Tuning an antibody against an Aerococcus ABM domain protein

The target, an ABM domain-containing protein from Aerococcus: MFVILQKITTEAEHTEDVIKKLGDREIITEQDGFVDMSVLKGEEQEDGKDVIFVIGRWENKDAWAAWEASDKRDQPNDPDKAEIVSMTAGKFDSQVILESK

The starting antibody Fv, with its heavy and light variable domains: VH: EVQLVESGGGLVQPGGSLRLSCAASGFNFELYKINWVRQAPGKGLEWVGFIRDAEDFYTTEYSTSVKGRFTISRDNSKNTLYLQMNSLRAEDTAVYYCARVLFFGTLDFWGQGTLVTVSS VL: DIQMTQSPSSLSASVGDRVTITCRASSSIDSLHWYQQKPGKAPKLLIYDTSTLQSGVPSRFSGSGSGTDYTLTISSLQPEDFATYYCQQFDPYTYTFGQGTKLEIK

Backbone model:
């Protein structure tokens, strides 16, 4: 499984709108090899700002690369960049090491 | 107010090097993809290359005319985009613009440009 | 790479005229953008995604097209519309401009 992890920092008044707009990006669900996307809202603030994590799961790196190359990026319904304080991202290979029955 | 201001242009000899800067203000720089576009005197617009945003890991793409000679970088702490130009040729003579990406690969805001002249 | 060819390369027109500029792609594209550039100035975004006017652009400008053939129309030419117009497309790794159309006063 290939994973994209984003850390997004927002002012508290914008956090729920950012989360909503992340969920409005339905075009990504049409991509071959897209598995799912989850939002983690932090329970604590950093420097007075909310922190959220976005976990995007892809079947493999090639599936993500096809999406990265797509002209379907940068949509009008993406989160408003003025509502985001900062963003960082990472690429990960993931393995299931413990699994419930 | 959104601003993009290019600087570092000048006269340089063929085979020389030059570094251009694009200072950004009035928007959250790290969240935008930014292009370099050039225009030779009396000619049309020519795409040079671009650098992606934080979401896309700041990767770069270049036109075939400059690939291997030019390098785009950004310093997000200074809100500044750079174009390192090496092995300059007479055909690189142009006004160089930086331009911000909005939707669908559109360039919604442009700087006023900086002139590079490559001449003996 | 996709090539963008504009027609005509230049034209002369009078205030009040209807003007049409075309842009042809070498292969099918999904959308096309238009820019206006006046002498000594940076380009300005005019129309994006084929037909959507950028904020502040007068309604006399319109865009249309699909596939390989796209048009920019000015329904009633004004003195401030004399400029050079460029089309542009984005193919995931590259940006391509047309060669430009210079619109001059007759």

The site takes in a stretch of target strands that includes Ile4, Gln6 and Met87, helical residues such as Trp64, Ala69 and Lys81, and a largely polar loop running from Ser70 to Pro76. In the starting design, heavy-chain CDR-H1 lies against Lys81 and the backbone around Val85, while CDR-H2 reaches the strands and Arg73. CDR-H3 covers Asp74 to Pro76, and the light chain meets Ala69 to Asp71. Residues are numbered sequentially along each chain, not by an antibody scheme.

All the structures here are models, and every effect on binding is predicted from them, not measured. Each round is compared with the baseline, the best design up to that point.

Round 1. Heavy-chain L31V is predicted to be very harmful. In the baseline, this CDR-H1 leucine rests against the target's Lys81 and Ile84 and shares a backbone hydrogen bond with Lys81. With valine, the antibody has no reliable placement on the target, so there are no new contacts to read. Valine is a carbon shorter and branches right next to the backbone, and either difference could spoil the fit. Leu31 stays.

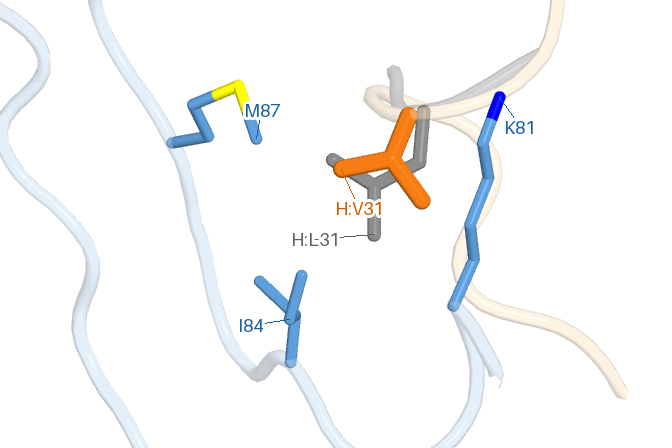
Heavy-chain L31V near the target's Lys81, Ile84 and Met87, with the old side chain in gray, the new one in orange and target residues in blue. Here and below, any dashes link polar atoms that lie close in one sampled model; the text follows the consensus of the predictions, so the two can differ.

Round 2. With heavy-chain F103Y, computed binding goes up. The CDR-H3 ring lies against the target's Gln75 and Pro76 both before and after the swap. Elsewhere, heavy-chain Arg52 now touches Glu68, Ala54 touches Met87 and Phe104 reaches Gln75, while light-chain Pro92 loses Ser70. Tyrosine keeps a flat face for the proline and adds a hydroxyl that may suit these polar surroundings. It makes no new hydrogen bond to the target, though, so the gain may come from a small resettling of the interface. Tyr103 joins the baseline.

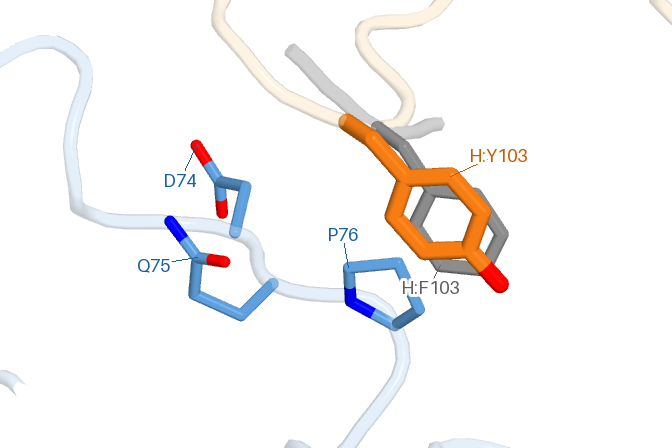
Heavy-chain F103Y beside the target's Asp74, Gln75 and Pro76.

Round 3. The heavy-chain L31I variant is expected to be a much weaker binder. Leucine's contacts with the target's Lys81 and Ile84 again give way to a complex that cannot be modelled with confidence. Isoleucine matches leucine in size and greasiness, so lost bulk cannot be the whole story. What it shares with valine is the branch beside the backbone, which suggests that shape matters here. The baseline keeps leucine.

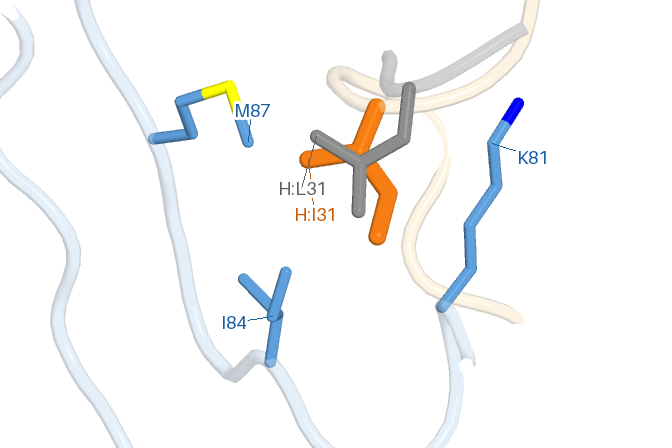
Heavy-chain L31I with the target's Lys81, Ile84 and Met87.

Round 4. Heavy-chain E55Y/D56E makes the modelled interaction far weaker. Both positions are in CDR-H2. Glu55 hydrogen-bonds to the target's Gln6, forms salt bridges with Arg25 and Arg73, and leans on Met87. Asp56 also pairs with Arg73, while sitting against the like-charged Glu68. The variant has no dependable bound arrangement. Tyrosine removes a charge from an arginine-rich spot and glutamate lengthens the neighbouring side chain, but this round cannot divide the blame between them. Neither swap is kept.

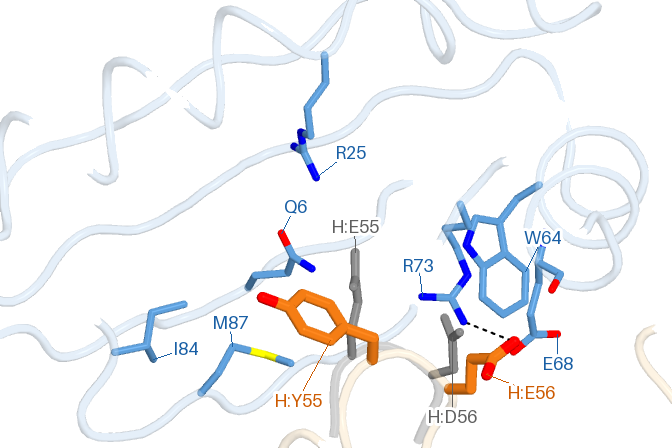
Heavy-chain E55Y/D56E among target residues including Gln6, Arg25, Glu68, Arg73 and Met87.

Round 5. Heavy-chain L102G is predicted to be beneficial. This CDR-H3 position only grazes the target's Asp74, whether it holds leucine or glycine, so the contacts do not explain the gain. One possibility is that glycine, with its greater backbone freedom, lets the loop present the rings at 103 and 104 more comfortably. Gly102 is carried forward.

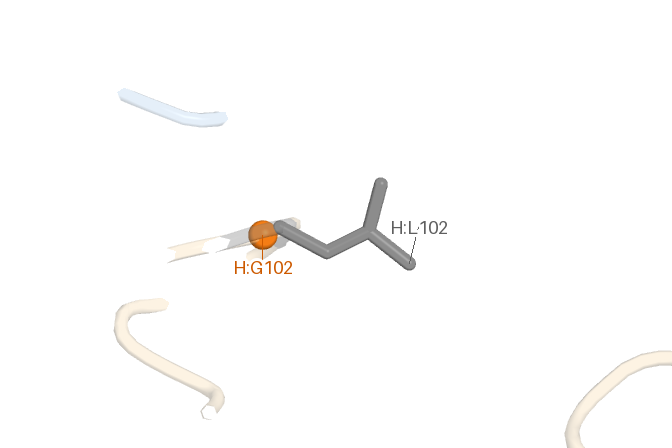
Heavy-chain L102G, with no target residue close enough to be drawn.

Round 6. Computed binding drops sharply with heavy-chain F57Y. The CDR-H2 phenylalanine nestles among the target's Ile4, Trp64, Ala89, Gly90 and Lys91. Tyrosine keeps only Ala89 from that packing and instead hydrogen-bonds to the backbone of Ala89 and Gly90, while heavy-chain Leu31 picks up Met87. The added hydroxyl probably makes the ring too long to sit as before in this largely nonpolar patch, and the new hydrogen bonds do not appear to compensate. Phe57 remains.

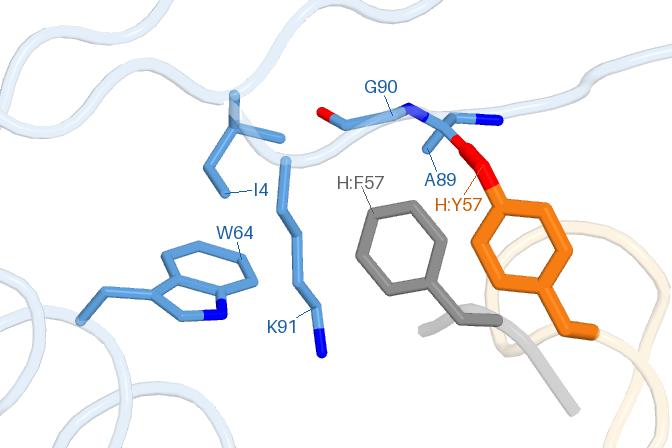
Heavy-chain F57Y against the target's Ile4, Trp64, Ala89, Gly90 and Lys91.

Round 7. Heavy-chain E55L is predicted to be strongly deleterious. In the current baseline, Glu55 bonds to the target's Gln6, pairs with Arg73 and touches Met87. With leucine, the model settles on no convincing complex. A nonpolar side chain could in principle suit methionine, but it can supply neither the hydrogen bond nor the salt bridge. Together with round 4, this points to the carboxylate as the important feature, and Glu55 is retained.

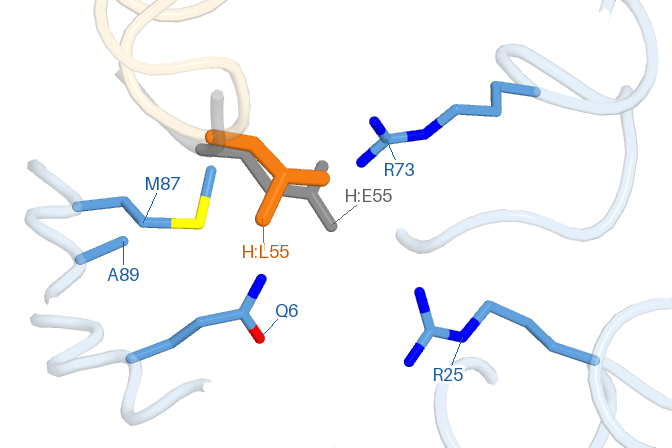
Heavy-chain E55L near the target's Gln6, Arg25, Arg73, Met87 and Ala89.

Round 8. Light-chain P92K weakens the modelled interaction. The CDR-L3 proline sits against the target's Ala69, whereas lysine hardly reaches it. Lysine finds no salt bridge either, despite the acidic residues in this part of the target. The swap seems to give up a small contact and get nothing back, so the baseline is unchanged.

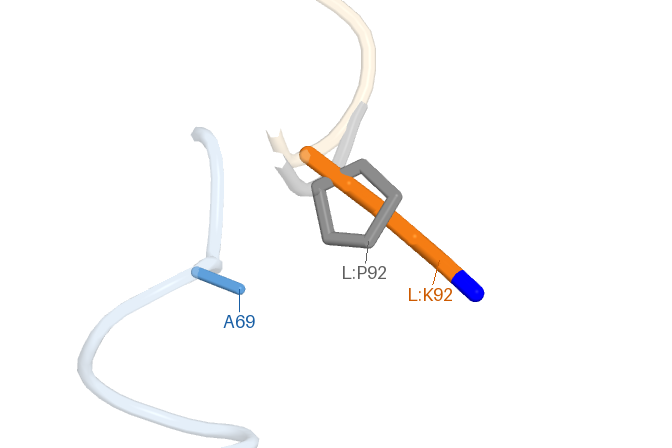
Light-chain P92K next to the target's Ala69.

Round 9. Heavy-chain F104Y together with light-chain Y93N is predicted to be helpful. At 104 in CDR-H3, tyrosine does what phenylalanine did, keeping a backbone-to-backbone hydrogen bond with the target's Asp74 and covering Gln75 and Pro76. At 93 in CDR-L3, asparagine keeps the contact with Ala69 and adds a backbone-to-backbone hydrogen bond to it. A smaller residue may let the two main chains approach more closely, but neither swap is tested alone, so the credit belongs to the pair. Both enter the baseline.

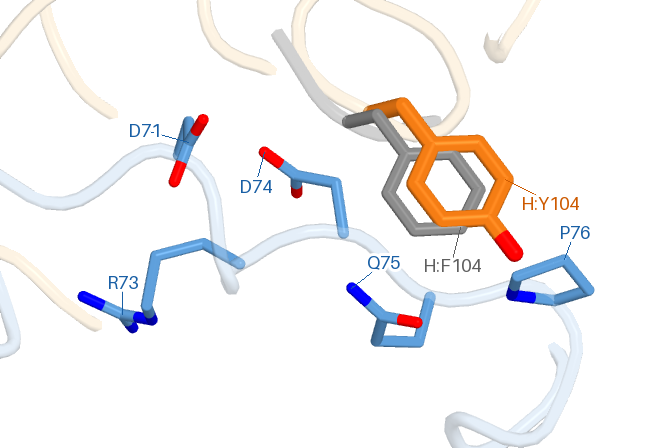
Heavy-chain F104Y along the target's Asp71, Arg73, Asp74, Gln75 and Pro76.

Round 10. Heavy-chain D56P sends computed binding far down. Aspartate had a salt bridge with the target's Arg73 and a contact with Glu68, while proline holds no consistent contact at all. The changes spread: heavy-chain Glu55 loses its hydrogen bond to Gln6, Glu30 loses its bond to the Met87 backbone, and Asp53 is no longer near Asp74. Proline both removes the charge and restricts the backbone, so it plausibly reshapes CDR-H2 and shifts the antibody. Asp56 stays.

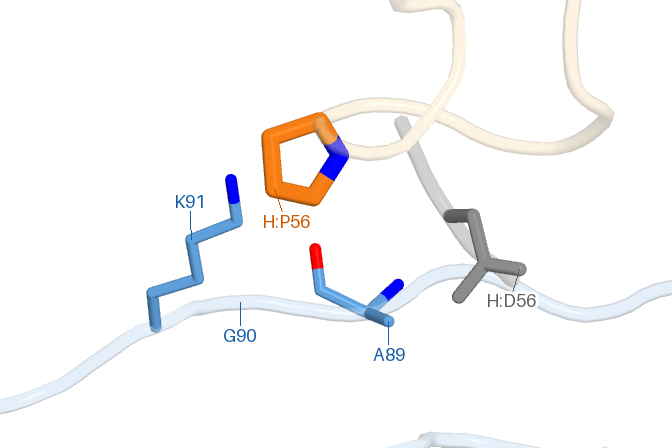
Heavy-chain D56P near the target's Ala89, Gly90 and Lys91, with the old binder laid onto the new pose.

Round 11. Light-chain N93I is expected to give a far weaker binder. Asparagine's contact and backbone hydrogen bond with the target's Ala69 disappear, and isoleucine lies against Asp71 instead. On the heavy chain, Glu30 loses its bond to Met87, Arg52 loses Glu68, and Asp53 parts from Asp74. Since tyrosine was also accommodated here, bulk alone is an unlikely cause. Isoleucine's early branch may disfavor the backbone shape that meets Ala69. Asn93 is kept.

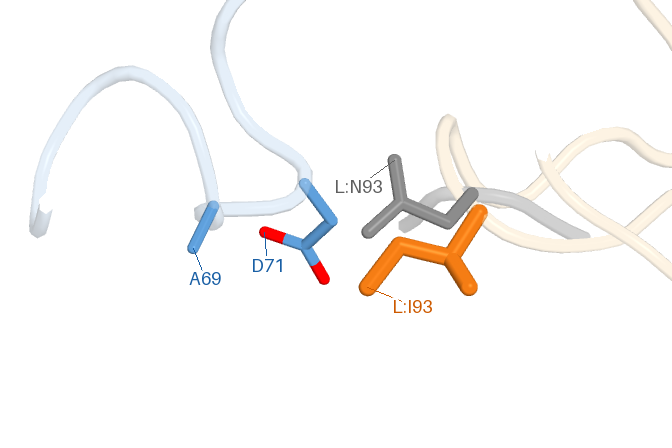
Light-chain N93I by the target's Ala69 and Asp71, with the old binder laid onto the new pose.

Round 12. Heavy-chain F57H is predicted to be neutral. Histidine gives up phenylalanine's packing with the target's Ile4, Trp64 and Ala89 to Lys91, and hydrogen-bonds to the Ala89 backbone. Heavy-chain Leu31 gains Met87, and light-chain Asp91 gains Asp71. Tyrosine made a similar trade and fared much worse, so lost packing cannot by itself explain round 6. The smaller histidine ring may simply be easier to accommodate. With no clear gain, Phe57 stays in the baseline.

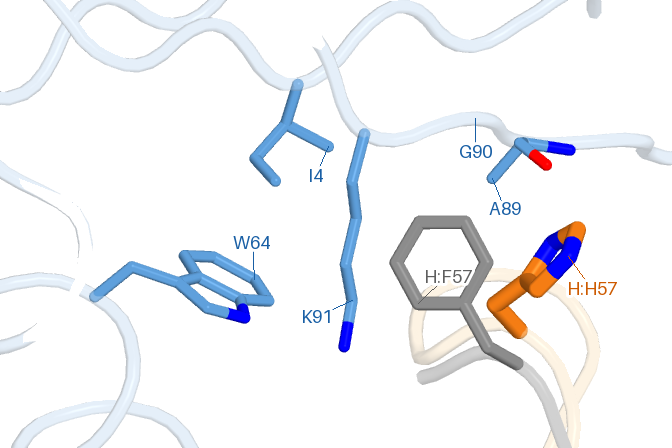
Heavy-chain F57H with the target's Ile4, Trp64, Ala89, Gly90 and Lys91.

Round 13. The modelled interaction gets stronger with light-chain P92E. Proline by now only brushes the target's Ala69, whereas glutamate makes a backbone-to-backbone hydrogen bond with it. Next door, light-chain Asp91 gains a hydrogen bond to the Asp71 backbone. Replacing proline frees the main chain, but lysine did that too without benefit, albeit before Asn93 arrived. The gain may therefore depend on the side chain or on its neighbour, and no salt bridge accounts for it. Glu92 becomes part of the baseline.

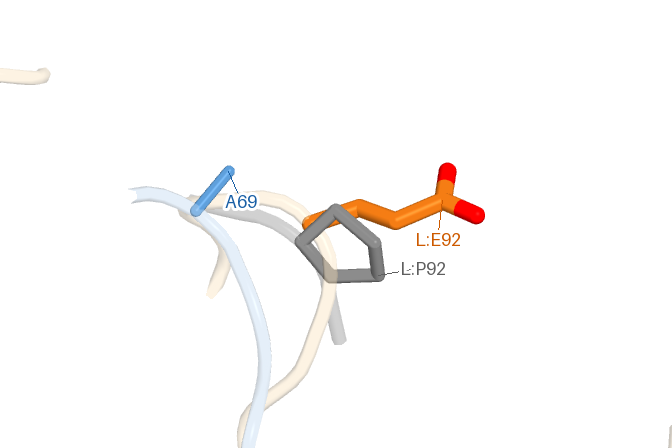
Light-chain P92E beside the target's Ala69.

Round 14. Heavy-chain Y32W is predicted to do a great deal of harm. Both CDR-H1 rings rest against the target's Lys81, and the one contact lost is the distant hydrogen bond from light-chain Asp91 to Asp71. That says little about why the drop is so large. The bulkier indole may nudge the whole antibody out of its preferred position. Tyr32 remains.

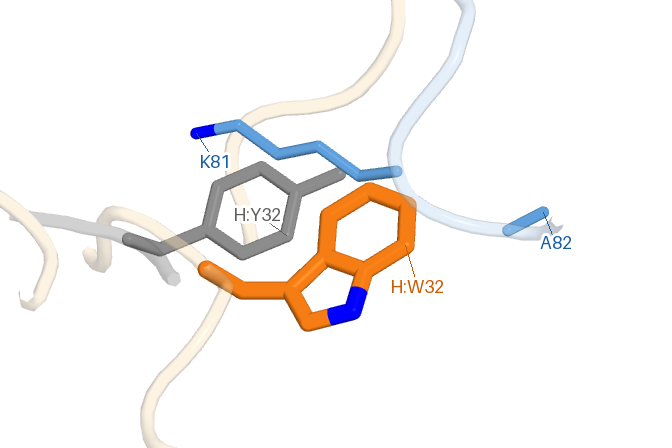
Heavy-chain Y32W near the target's Lys81 and Ala82.

Round 15. Heavy-chain R52K with light-chain D91N leaves computed binding about the same. In CDR-H2, lysine keeps arginine's contact with the target's Glu68 and adds a salt bridge to it. In CDR-L3, asparagine keeps the contact and backbone hydrogen bond with Asp71 while removing a pairing of like charges. Both look like improvements on paper, but charge interactions exposed to water are often worth little, which may be the case here. Neither is adopted.

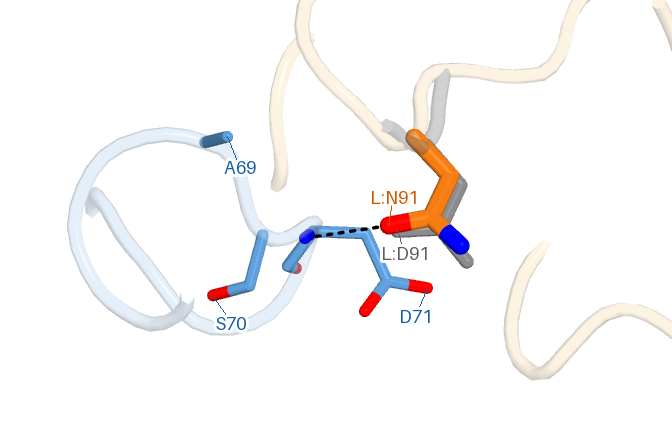
Light-chain D91N alongside the target's Ala69, Ser70 and Asp71.

Round 16. Light-chain D91N on its own is predicted to be harmless, with no clear benefit. Asparagine again preserves the hydrogen bond and contact with the target's Asp71 without the negative charge. This suggests that the nearby like charges cost little, and that R52K also had little effect in round 15. The baseline keeps Asp91.

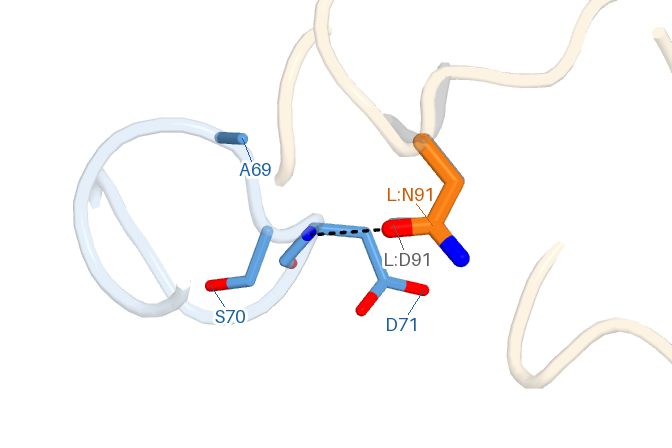
Light-chain D91N as a single swap, with the target's Ala69, Ser70 and Asp71.

The best design overall is the baseline from round 13, carrying heavy-chain L102G/F103Y/F104Y and light-chain P92E/Y93N. It is expected to be a much stronger binder than the starting antibody, and its interface is modelled with confidence.

Its sequence: VH: EVQLVESGGGLVQPGGSLRLSCAASGFNFELYKINWVRQAPGKGLEWVGFIRDAEDFYTTEYSTSVKGRFTISRDNSKNTLYLQMNSLRAEDTAVYYCARVGYYGTLDFWGQGTLVTVSS VL: DIQMTQSPSSLSASVGDRVTITCRASSSIDSLHWYQQKPGKAPKLLIYDTSTLQSGVPSRFSGSGSGTDYTLTISSLQPEDFATYYCQQFDENTYTFGQGTKLEIK

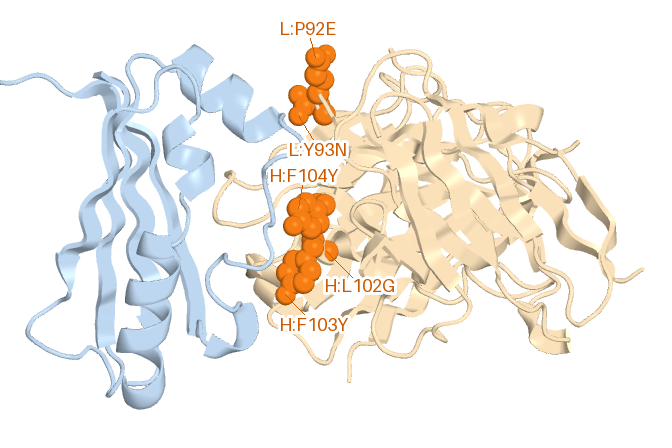
The whole final complex, with the target in pale blue, the binder in pale orange and the side chains that differ from the start as orange spheres.

So what does this target want? The predictions favor keeping the heavy-chain anchors in CDR-H1 and CDR-H2: Leu31 against the target's Lys81 and Ile84, Tyr32 beside Lys81, and acidic Glu55 and Asp56 facing Arg73, with Glu55 also reaching Gln6. The patch around Ile4 and Trp64 suits phenylalanine at heavy-chain 57 and tolerates histidine.

The predicted gains lie in the two CDR3 loops, along the target's Ala69 to Pro76. They favor glycine at heavy-chain 102, followed by tyrosines over Gln75 and Pro76, and light-chain Glu92 and Asn93, whose backbones bond to Ala69. Tyr104 and Asn93 earn their predicted gain only as a pair.

The same predictions argue against valine or isoleucine at heavy-chain 31, tryptophan at 32, an uncharged bulky residue at 55, proline at 56 and tyrosine at 57, and against lysine at light-chain 92 or isoleucine at 93. Adjusting charges at heavy-chain 52 and light-chain 91 makes little computed difference, so an extra salt bridge or hydrogen bond is best judged by whether the rest of the interface still fits.